A phenylalanine on a strand of the target, a DUF503 domain-containing protein from Aerococcus, sat against three side chains of a 91-residue minibinder. The binder laid its third helix across this part of the target's sheet, while one of its loops ran alongside a strand.

Target sequence: MYVLAFELTCRLSGIQSLKDKRRLIKSIIQRCQRNYGVSAAEIAHLDDHHFMSLGFALVSNTYSKTRNRLLQLKEEVEMTYPIEIVACDWYEGV

Starting binder: MIEAFKAMLEQEFGKDEKELKERIAKLEKAAEEVVAKFGKSMFNAAVWLFLRQFARQDSLEDLIEFIKNRKDLSPEMRETFDLFLDVVGDN

All structures here were computed rather than measured, and each effect on binding reflects how a structure prediction model judged the interface. Each mutant was built on, and compared with, the best design so far, called the incumbent.

## R52K

Lysine replaced the binder's R52, a helix 3 residue that formed a salt bridge with the target's E7. Predicted affinity held steady, and the starting design remained the incumbent. K52 kept the bridge and hydrogen-bonded to target Y91, suggesting that either positive side chain could serve.

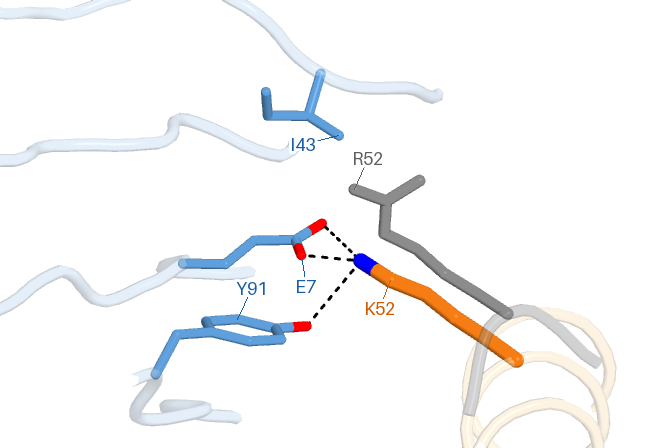
R52K near target E7, I43 and Y91, with the old side chain in gray, the new one in orange and target residues in blue. The close-ups each come from a single predicted structure, whose polar contacts are dashed; only those that persist from model to model count as bonds in the text.

## E76D

In binder helix 5, E76 lay close to another negative charge, the target's E84. Shortening it to aspartate was predicted to boost binding, and this mutant became the incumbent. D76 was still near E84, but it gained a salt bridge with target R11, the likely source of the improvement.

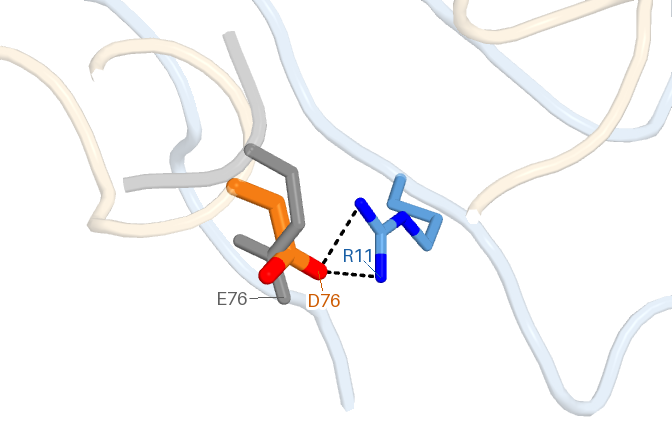
E76D beside target R11.

## R52A

Alanine removed the charge and most of the length of binder R52, the partner of target E7. Predicted affinity fell sharply. The binder could no longer be placed with confidence. Since lysine had been tolerated, the missing salt bridge was a plausible cause.

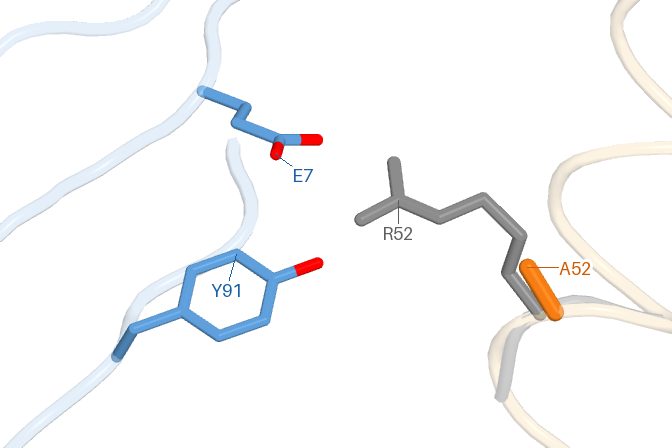
R52A laid onto the incumbent's pose, with target E7 and Y91.

## R56K

One helical turn along, the binder's R56 rested against target Y91. With lysine there, predicted binding was essentially unchanged, and the incumbent stayed. K56 still lay against the tyrosine and also hydrogen-bonded to it, apparently an even trade.

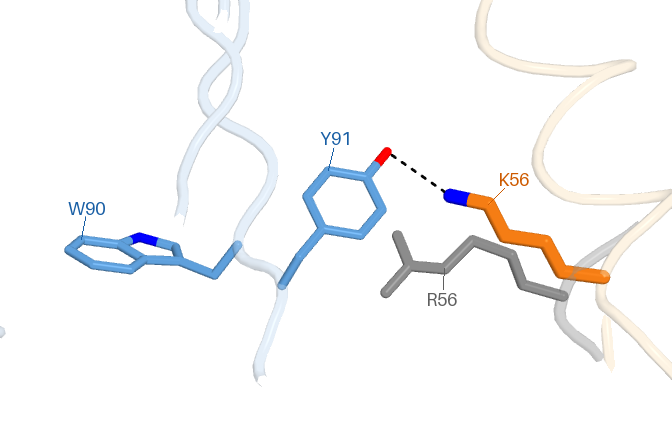
R56K beside target W90 and Y91.

## R56E

Glutamate reversed the charge of binder R56, next to target Y91. This mutant was predicted to bind far more weakly. E56 hydrogen-bonded to Y91 but lost the packing, and binder L49 lost contact with target T9. A long, positive side chain probably suited the aromatic ring and this acidic region of the target better.

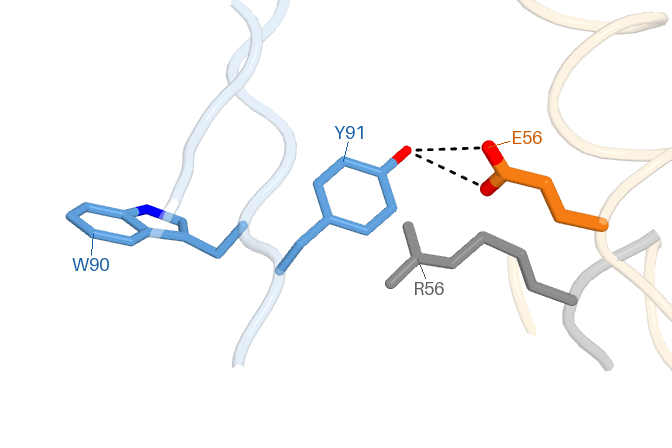
R56E beside target W90 and Y91.

## W48K

The binder's W48, in helix 3, covered target I43, A44 and S53. Replacing it with lysine was predicted to diminish binding. K48 touched target A44 and L46 and hydrogen-bonded to the backbone of target H45, but a thin, flexible chain was presumably a poor substitute for a broad ring.

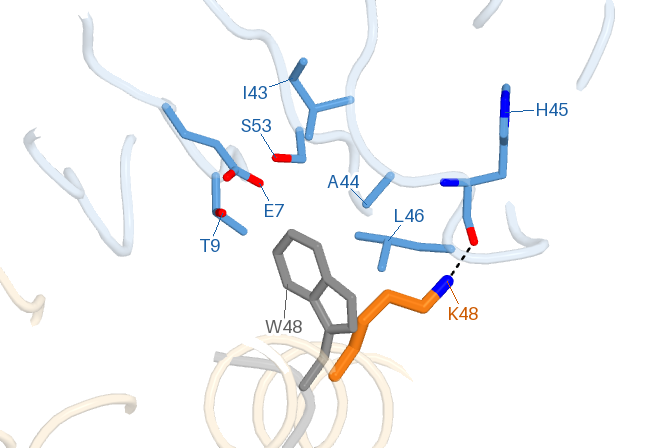
W48K among target I43, A44, H45, L46 and S53.

## M42F+R70K

Two binder residues changed together: M42 in helix 3, which touched target R11 and F51, and the loop residue R70, which hydrogen-bonded to the backbone of target C88 and formed a salt bridge with target D89. Predicted affinity rose, and both replacements were carried forward. F42 and K70 kept the same partners, while binder L49 gained contact with target A87. A subtly better fit was possible, but this mutant alone could not assign the credit.

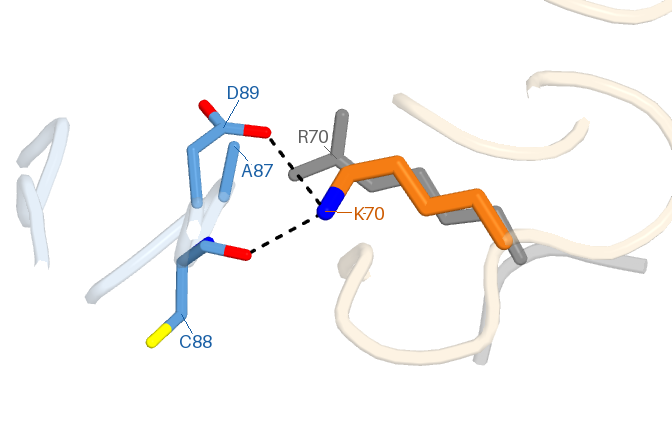
The R70K replacement with target A87, C88 and D89.

## A45T

Threonine replaced the binder's A45, a small helix 3 residue facing target F51. The mutant was predicted to bind more tightly and took over as the incumbent. T45 still met F51, although binder L49 no longer reached target A87. The slightly larger side chain may have filled the space beside the ring more snugly.

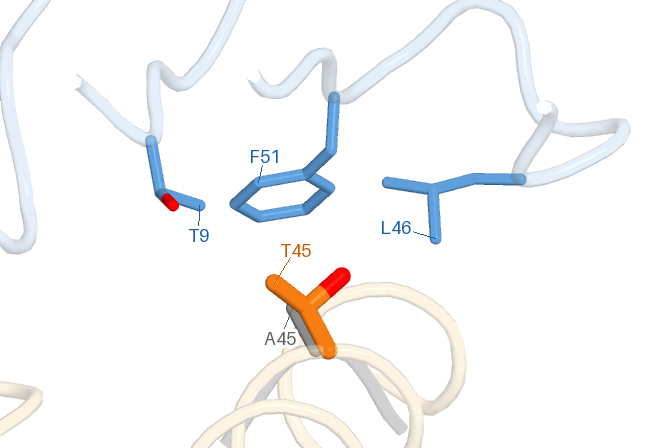
A45T with target T9, L46 and F51.

## S41N+W48F

In binder helix 3, S41 hydrogen-bonded to target D48 and touched H50 and F51, while W48 spanned target I43, A44, L46 and S53. With asparagine and phenylalanine in their places, predicted affinity fell steeply. N41 merely rested against D48, F48 reached only A44 and L46, and binder R56 lost a hydrogen bond to the backbone of target W90. Both positions gave up contacts, so either could have been responsible.

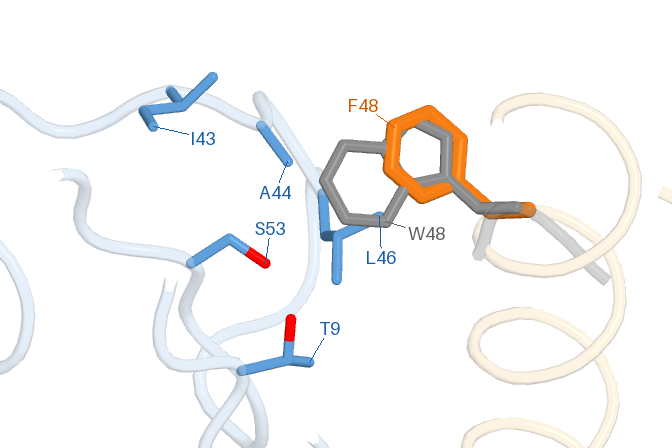
The W48F replacement among target I43, A44, L46 and S53.

## W48H

Histidine put a smaller, more polar ring where binder W48 had covered target I43, A44, L46 and S53. The mutant was predicted to bind more weakly. H48 only grazed the target's A44 and H45, and a new hydrogen bond from binder T45 to target H45 apparently could not make up for the lost packing.

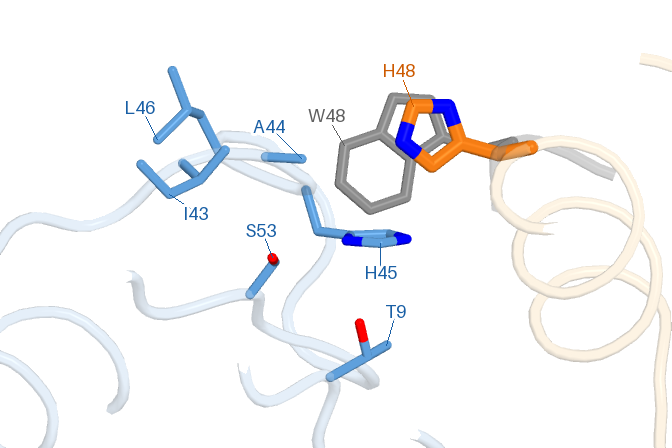
W48H among target I43, A44, H45, L46 and S53.

## T45R

The binder's T45, tucked against target F51, became arginine. Predicted affinity fell dramatically, and no reliable bound arrangement emerged. There were thus no new contacts to interpret, but a long, charged side chain probably did not fit where alanine and threonine had.

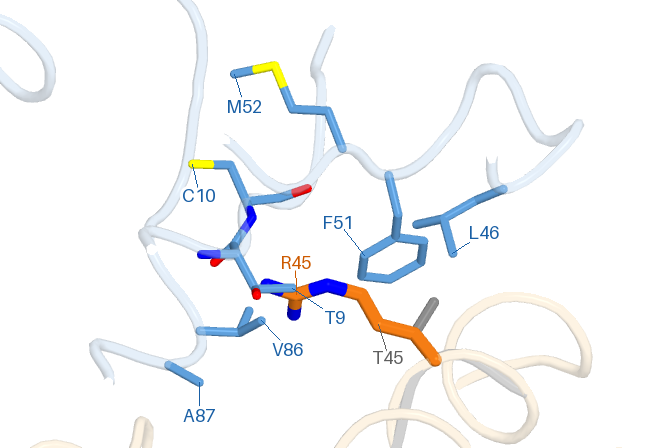
T45R laid onto the incumbent's pose, with target residues including T9, L46, F51 and V86.

## T45H

Histidine was next to replace binder T45 opposite target F51. It was predicted to diminish binding greatly. The new ring reached target L46 and D48 as well as F51, but binder S41 lost contact with target H50. Although it touched more residues, the added bulk may have pushed the helix out of its seat.

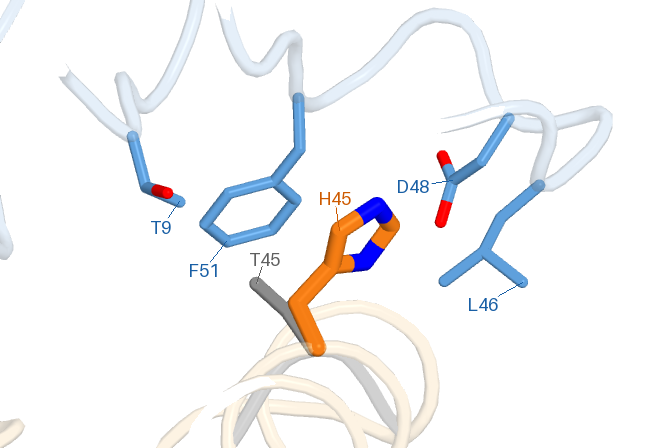
T45H with target T9, L46, D48 and F51.

## S41N+W48Y

Asparagine again replaced binder S41, the neighbor of target D48, H50 and F51, while tyrosine replaced binder W48 over target I43, A44, L46 and S53. The pair was predicted to bind much more weakly. N41 kept the hydrogen bond to D48 but lost H50, and Y48 reached only A44 and L46. That thinner packing seemingly outweighed a new salt bridge between binder R52 and target D89.

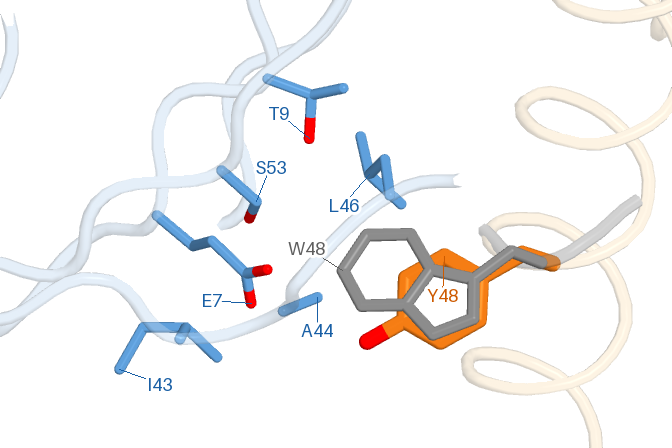
The W48Y replacement among target I43, A44, L46 and S53.

## A4K

Lysine replaced A4 in binder helix 1, which had no lasting contact with the target. Predicted affinity barely moved, and the incumbent was retained. K4 found no steady partner either, which probably explained the indifference.

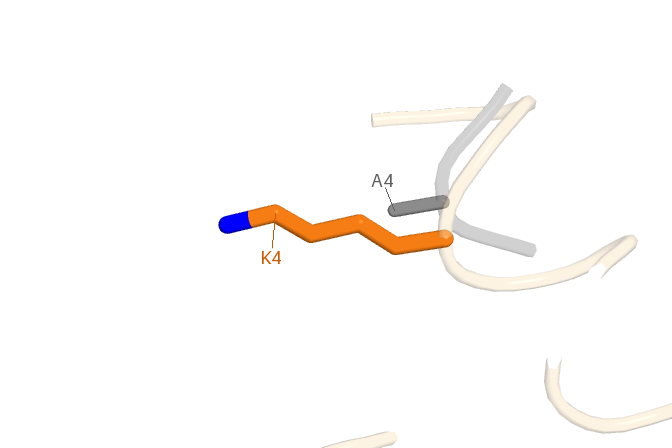
A4K, with no target residue near enough to be drawn.

## F42M

The binder's F42, lying against target R11 and F51, was returned to methionine. Predicted binding stayed about level, so the incumbent kept phenylalanine. M42 held on to F51 but not R11, suggesting that either hydrophobic side chain would do. This hinted that R70K had mattered more in the earlier pair, although position 45 had changed in the meantime.

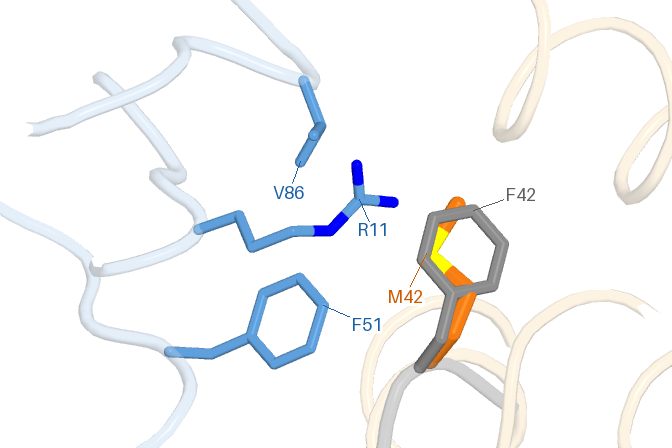
F42M with target R11, F51 and V86.

## A31Q+W48Y

Glutamine replaced A31 in binder helix 2, which had no steady target partner, and tyrosine again replaced binder W48 over target I43, A44, L46 and S53. Predicted affinity fell. Q31 made no lasting contact, whereas Y48 lost I43 and S53, making tyrosine the likelier cause. The drop was smaller than with S41N+W48Y, which suggested that S41N had carried a cost of its own.

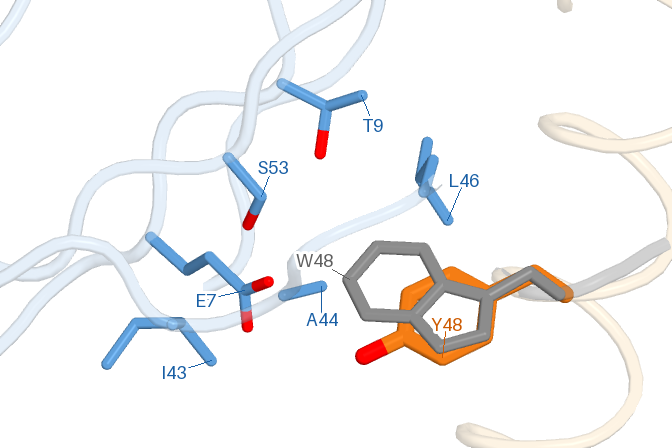
The W48Y replacement with target E7, T9, I43, A44, L46 and S53.

## F42R+L49Q

Two hydrophobic residues of binder helix 3 became polar: F42, which touched target R11 and F51, and L49, which touched target T9. The combination was predicted to diminish binding severely, leaving the binder's placement uncertain. Arginine may have been repelled by R11, and glutamine may have been costly to bury, but the two effects could not be separated.

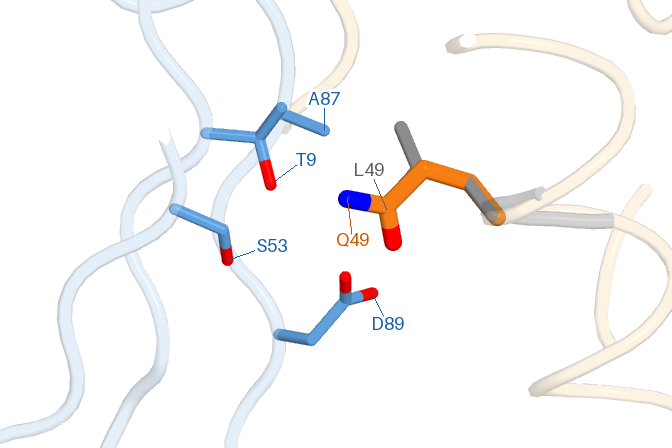
The L49Q replacement laid onto the incumbent's pose, with target T9, S53, A87 and D89.

## D76H

Histidine replaced binder D76, the salt-bridge partner of target R11. Predicted affinity fell a long way, and the complex could not be modelled confidently. Losing the negative charge near R11 was a likely reason. The ring may also have fitted poorly, since glutamate had been tolerated without making that bridge.

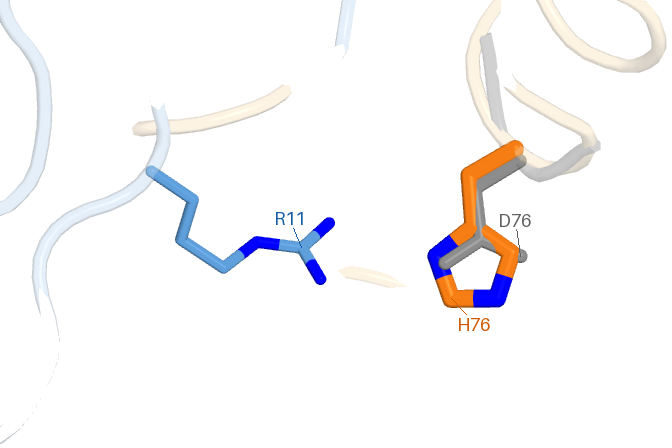
D76H laid onto the incumbent's pose, beside target R11.

## What this target wants

The best design was the incumbent established by A45T. It carried M42F+A45T+R70K+E76D and was predicted to bind far more tightly than the start, with a confidently modelled interface.

Final binder: MIEAFKAMLEQEFGKDEKELKERIAKLEKAAEEVVAKFGKSFFNTAVWLFLRQFARQDSLEDLIEFIKNKKDLSPDMRETFDLFLDVVGDN

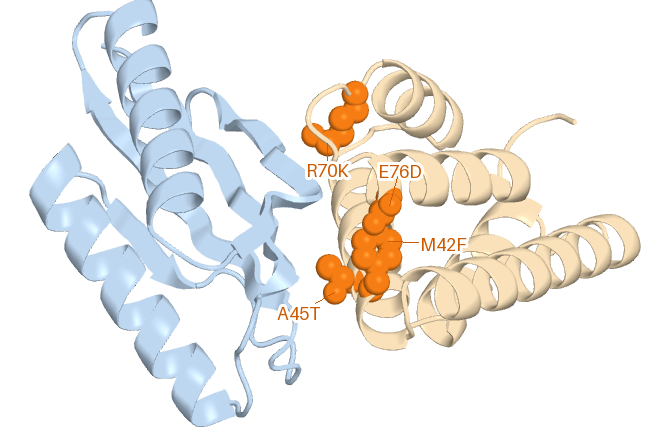
The final complex, with the target in pale blue, the binder in pale orange and side chains that differ from the start as orange spheres.

The predictions favored a close fit along binder helix 3. Around target F51, that meant serine at 41 to hydrogen-bond with target D48, phenylalanine or methionine at 42, and a compact threonine at 45. Tryptophan at 48 covered target I43, A44, L46 and S53 as no tested substitute did, with leucine at 49 against target T9.

They also favored well-placed charges on the binder: arginine or lysine at 52 for target E7 and at 56 for target Y91, a positive residue at 70 for target D89, and aspartate at 76 for target R11. Binder D72 and S74 made backbone hydrogen bonds with target C88 and V86, while binder L73 and M77 rested on target A87 and V86, though none of these four was varied.

The changes to avoid, by these predictions, were bulk at binder position 45, smaller rings or lysine at 48, loss or reversal of charge at 52, 56 or 76, polar residues at 42 and 49 together, and probably asparagine at 41.